# Recognition of a maleylpyruvate isomerase family protein by a minibinder

The binder covered a surface of helices, short strands and loops on a mycothiol-dependent maleylpyruvate isomerase metal-binding domain-containing protein. Acidic side chains were spread across this surface among aromatic rings and arginines. Everything said here about structures and binding comes from computational prediction rather than measurement.

Target sequence: MSDTHTATTAPAPVRSTPADTVTGMVEHVLALASTWTRWDGEPAHVDGRVYTPHKAVRRVADHLVDHLAEMEARLAGRPTQPDHWHASATTTDADRAPFTPDDLDEARSRLTRLARIWADRLDALTPLQLDDSPGEGWSFRELAGHLGESVYYADAVGDLS

Starting binder, 77 residues: MTYVEQFKKLKTYEEKLEFAKRVLREVEEKIEKTENPEEKARLKLIARHIRKIVEYMEQAEDQSGQKSFIAILEELD

Each candidate carried mutations in the binder and was compared with the baseline, the best design up to that point.

## The acidic patch and the Arg49 strand

Judged against the baseline, Arg48→Val with Glu61→His conferred diminished predicted binding. In helix 3, Arg48 had formed a salt bridge with target Glu142 and hydrogen bonds to Ser133 and the Gly137 backbone. Loop residue Glu61 had paired with target Arg49. Both charge pairs were forfeited, and the candidate could not be placed reliably.

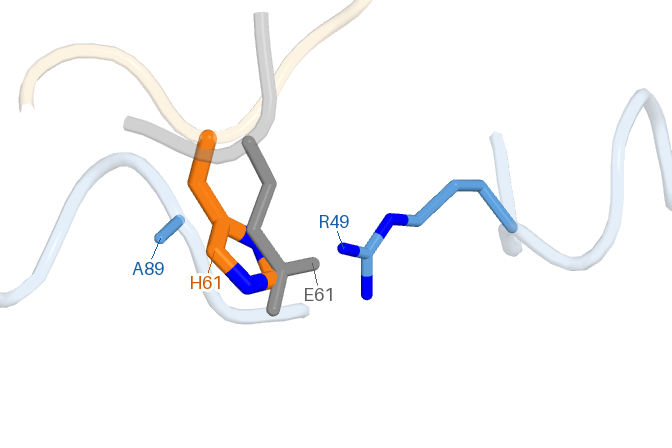
Glu61→His beside target Arg49 and Ala89, with the old side chain gray, the new one orange and target residues blue. Dashes in these pictures mark polar contacts in a single prediction; the text follows the consensus of the predictions, so the two can differ.

With Thr12→Lys and Asp62→Leu, recognition was expected to deteriorate. Of these loop residues, Thr12 had only grazed target Asp47, whereas Asp62 had hydrogen-bonded to target His63 and Tyr153. Leucine cannot make those bonds, a plausible cause, although the new pose was uncertain.

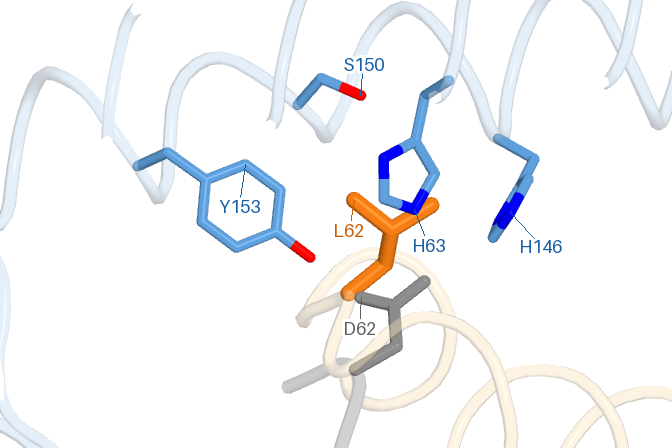
Asp62→Leu near target His63, His146, Ser150 and Tyr153.

In simulations, the Glu14→Gln, Lys52→Met variant was predicted to bind less favorably than the baseline. Glu14 in helix 2 had formed a salt bridge with target Arg49, and Lys52 in helix 3 had rested on target Trp138. Both replacements kept roughly the same size but dropped the charge, suggesting that shape alone was insufficient. No dependable pose emerged.

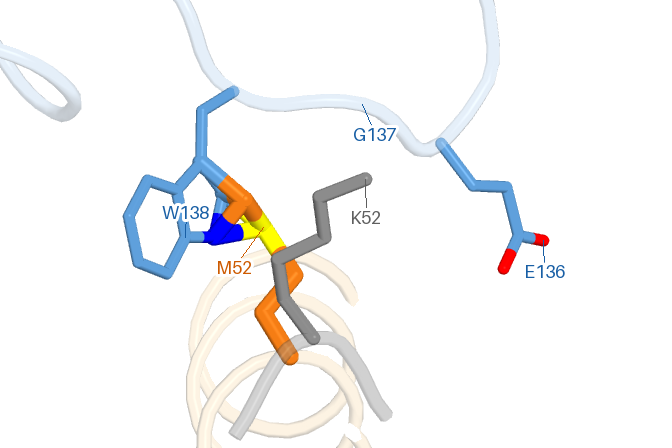
Lys52→Met near target Glu136, Gly137 and Trp138.

Lys11→His with Glu14→Tyr gave weaker predicted binding than the baseline. Lys11, in a loop, had merely brushed target Asp47 and Gly48. The loss of Glu14's charge opposite target Arg49 was the likelier cause, but the binder's position was unresolved. The starting design remained the baseline.

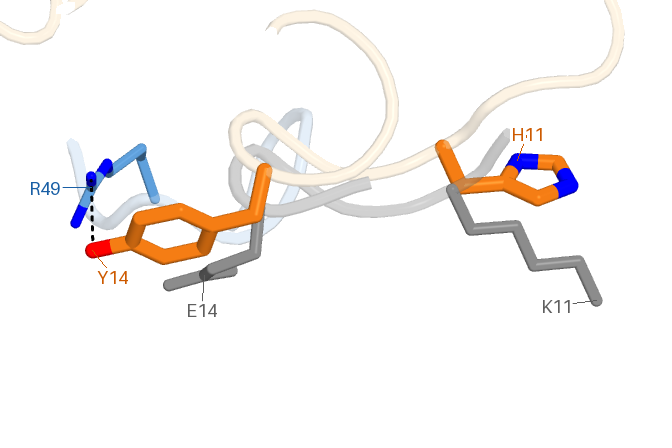
Glu14→Tyr and Lys11→His, shown with target Arg49.

## The end of helix 3 and the adjoining loop

When Gln59→Arg and Glu61→Asp were made, recognition was predicted to improve. Gln59 had made only glancing contact, while arginine hydrogen-bonded to the backbone of target Asp83. The shorter Asp61 kept the salt bridge to target Arg49 and hydrogen-bonded to Ser88 and the Ala89 backbone, although binder Ala60 lost its own bond to Ser88. The pair probably seated this segment more closely, and both were carried into the new baseline.

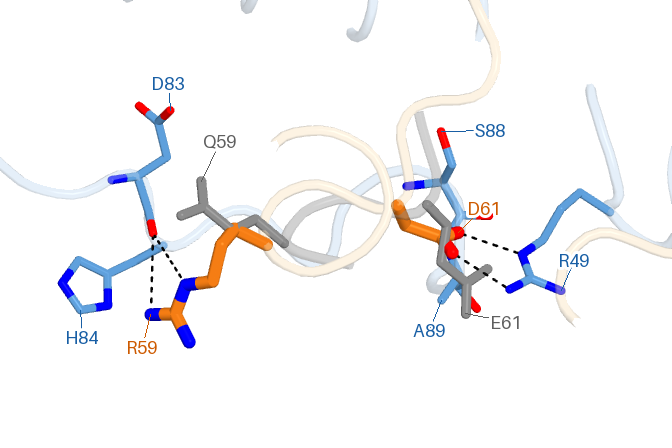
Glu61→Asp and Gln59→Arg near target Arg49, Asp83, Ser88 and Ala89.

The Arg59→Asn, Asp62→Asn variant was computed to bind less favorably than this baseline. Asn59 lost the bond to the target's Asp83 backbone, and Asn62 lost those to target His63 and Tyr153, only skimming His146. Binder Arg48 regained a bond to target Ser133, apparently too little compensation. Since asparagine resembles aspartate in shape, charge may have mattered at position 62.

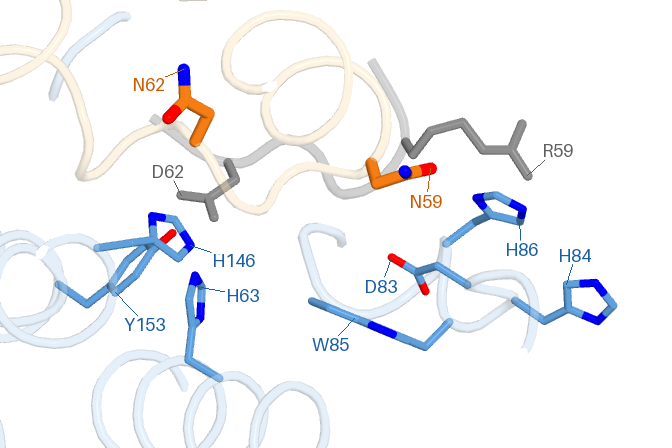
Asp62→Asn and Arg59→Asn near target His63, Asp83, His146 and Tyr153.

Relative to the baseline, Glu14→Val with Asp61→Asn diminished predicted binding. The mutations removed both carboxylates that had paired with target Arg49. An amide can still hydrogen-bond but cannot balance arginine's charge, which may explain why no convincing arrangement was found.

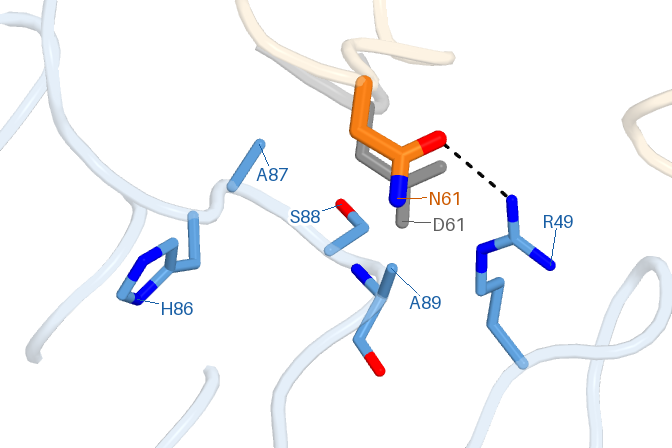
Asp61→Asn near target Arg49, Ser88 and Ala89.

With Arg51→Ile and Asp62→Leu, recognition was expected to deteriorate sharply. Arg51 in helix 3 had formed a salt bridge with target Glu136, and Asp62 had bonded to target His63 and Tyr153. Hydrocarbon side chains could serve neither polar site, and the model gave no trustworthy pose.

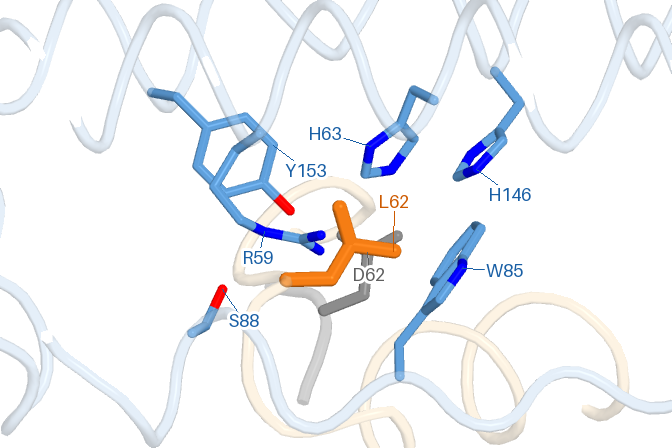
Asp62→Leu, laid onto the earlier design's pose, near target Arg59, His63 and Tyr153.

In the modelled complex, the Arg59→Gln, Ser64→Asn variant was predicted to bind less favorably than the baseline. Ser64 had packed against target Glu149 and Tyr153, and asparagine added hydrogen bonds to His63, Ser150 and the His146 backbone. Binder Asp62 also gained a salt bridge to target Arg59, and binder Ile53 met target Trp138. However, Gln59 lost the bond to target Asp83, and Asp61 lost its hydrogen bonds to target Ser88 and Ala89. Gains on one side of the loop may have come at the expense of the other.

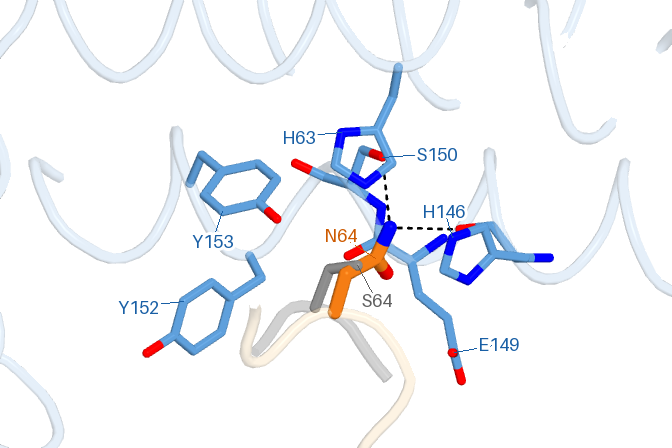
Ser64→Asn near target His63, His146, Glu149, Ser150 and Tyr153.

Judged against the baseline, Tyr13→Glu with Asp61→Ser conferred greatly diminished predicted binding. Tyr13 in helix 2 had lain against target Arg49 and shared a backbone hydrogen bond with target Asp47. Glutamate removed the ring and probably put like charges close together, while serine gave up the salt bridge to Arg49. The resulting pose was too uncertain to confirm either effect.

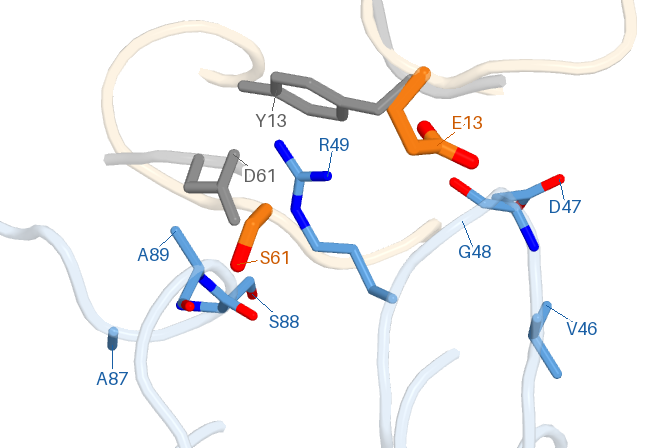
Asp61→Ser and Tyr13→Glu, laid onto the earlier design's pose, near target Asp47, Arg49, Ser88 and Ala89.

## The approach to helix 4 and the Trp138 loop

When Gln63→Phe and Gly65→Gln were made, recognition was predicted to improve greatly. Gln63 had packed on target Tyr152, which phenylalanine touched only lightly. Gly65 had scarcely met the target, whereas glutamine hydrogen-bonded to His146 and packed against it and Glu149.

Nearby, binder Asp62 lost its bond to target His63 but gained a salt bridge to target Arg59. Binder Asp61 traded target Ser88 for a backbone bond to Arg49, and binder Tyr56 met target Trp85. The contacts pointed to Gln65 and a resettled loop, though neither mutation was tested alone. Both entered the baseline.

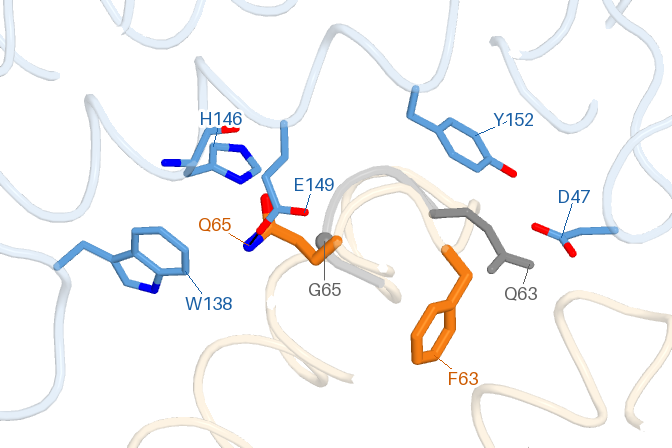
Gln63→Phe and Gly65→Gln near target Asp47, His146, Glu149 and Tyr152.

Simulations predicted that the Lys52→Asp, Gln66→Leu variant would bind far less favorably than the baseline. By then Lys52 lay on target Trp138, bonded to the Gly137 backbone and paired with Glu142, which aspartate would probably repel. In helix 4, leucine could not keep Gln66's hydrogen bond to target Asp47. No reliable complex was obtained.

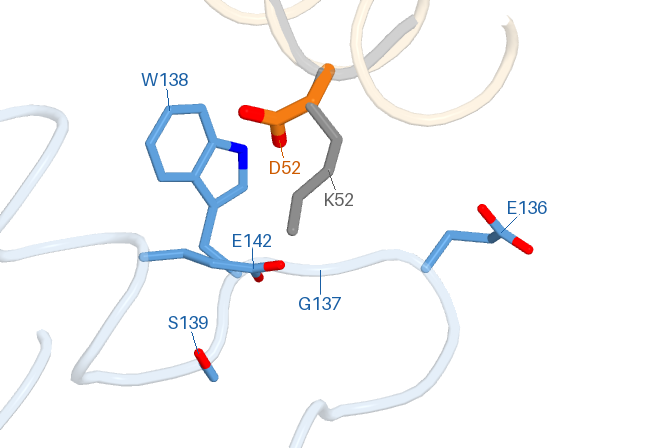
Lys52→Asp, laid onto the earlier design's pose, near target Glu136, Gly137, Trp138 and Glu142.

Compared with the baseline, Met57→Ser with Lys67→Pro conferred improved predicted binding. Position 57 in helix 3 made no lasting target contact before or after. Proline replaced Lys67's backbone hydrogen bond to target Glu149 with packing, and binder Tyr56 and Ala60 lost contact with target Trp85. These changes did not explain the gain, though proline may have stiffened the start of helix 4. Both mutations joined the baseline.

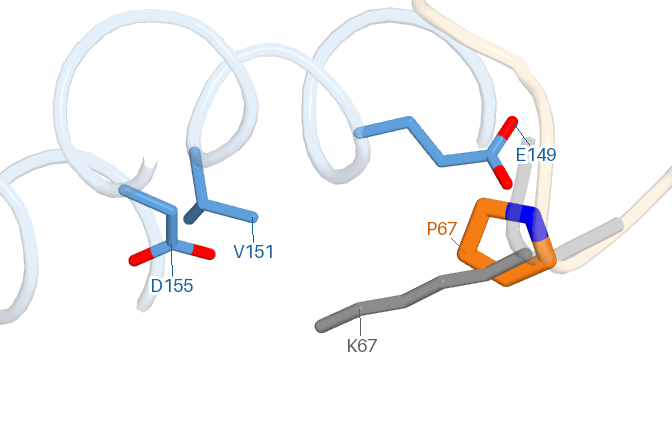
Lys67→Pro near target Glu149, Val151 and Asp155.

## The central loop and its flanking helices

With Tyr13→Glu and Asp62→Leu, recognition was expected to deteriorate severely. Asp62 now paired with target Arg59 and both bonded to and packed on target Tyr153. Leucine removed that polar link while glutamate removed the ring from target Arg49, and the binder's placement became uncertain.

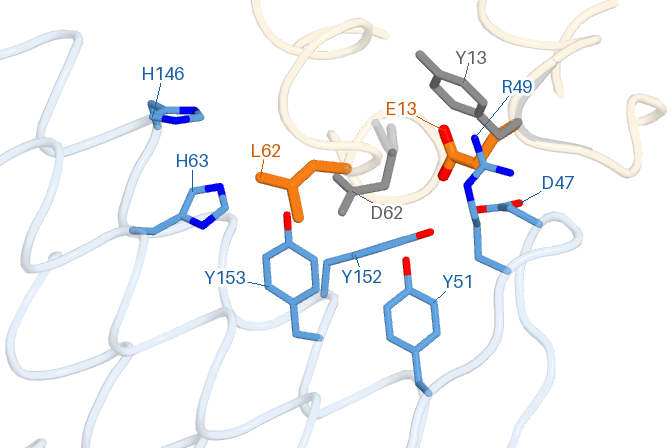
Asp62→Leu and Tyr13→Glu, laid onto the earlier design's pose, near target Asp47, Arg49 and Tyr153.

In simulations, the Glu14→Val, Arg48→Asn variant showed less favorable predicted binding than the baseline. Val14 lost the salt bridge to target Arg49 and found no steady partner. Asn48 only grazed target Glu136, presumably lacking the reach and charge with which arginine had engaged Ser133, Gly137 and Glu142.

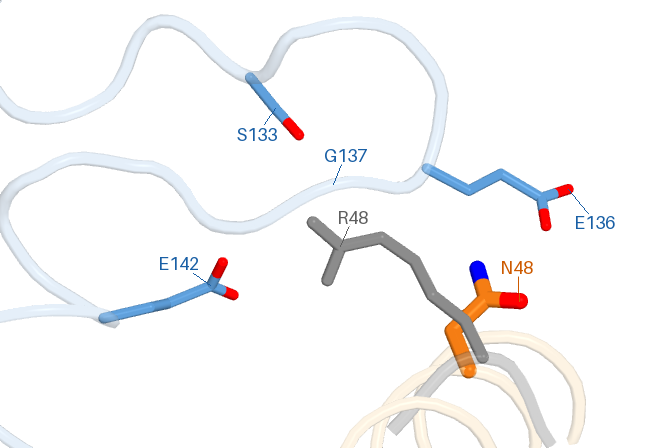
Arg48→Asn near target Ser133, Glu136, Gly137 and Glu142.

Judged against the baseline, Arg48→Leu with Asp62→Pro conferred much weaker predicted binding. Neither side chain could preserve the salt bridges to target Glu142 and Arg59, respectively, or the neighboring hydrogen bonds. Proline may also have distorted the loop, but no credible pose was available to show this.

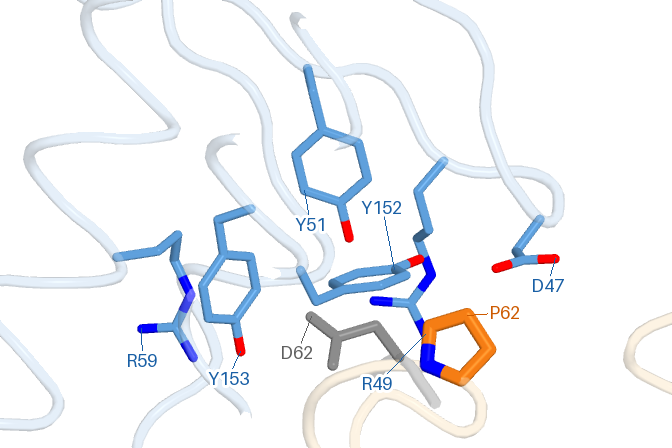
Asp62→Pro near target Arg49, Arg59, Tyr152 and Tyr153.

## The interface as a whole

The best design carried Met57→Ser, Gln59→Arg, Glu61→Asp, Gln63→Phe, Gly65→Gln and Lys67→Pro. It was predicted to bind far better than the starting design, with a confidently modelled interface.

Final binder: MTYVEQFKKLKTYEEKLEFAKRVLREVEEKIEKTENPEEKARLKLIARHIRKIVEYSERADDFSQQPSFIAILEELD

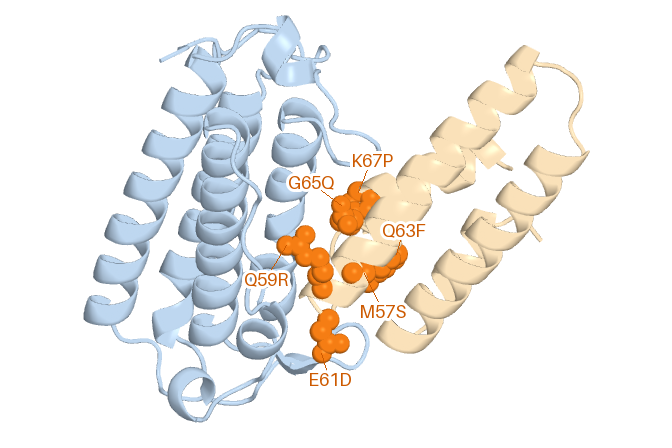
The final complex, with the target pale blue, the binder pale orange and side chains that differ from the start as orange spheres.

Because mutations came in pairs, the preference at any one position remained an inference. The predictions favored long, basic side chains at binder positions 48, 51 and 52, facing target Glu136 and Glu142, and binder Arg59, which finally paired with target Asp83. They favored carboxylates at binder positions 14 and 61 for target Arg49, and at 62 for target Arg59 and Tyr153.

Around these charges, the preferred design placed binder Tyr13 on target Arg49, Tyr56 on target His67 and Trp138, and the small Ser64 on target Tyr152 and Tyr153. Binder Lys16 and Gln66 met target Asp47, while Gln65, Pro67 and Ser68 covered the target's His146 and Glu149 region.

The predictions argued against neutralizing or reversing the paired charges, putting hydrophobic residues at the polar sites, or replacing binder Tyr13 with an acid. They favored keeping that charge pattern and extending polar side chains from lightly engaged positions such as 59 and 65.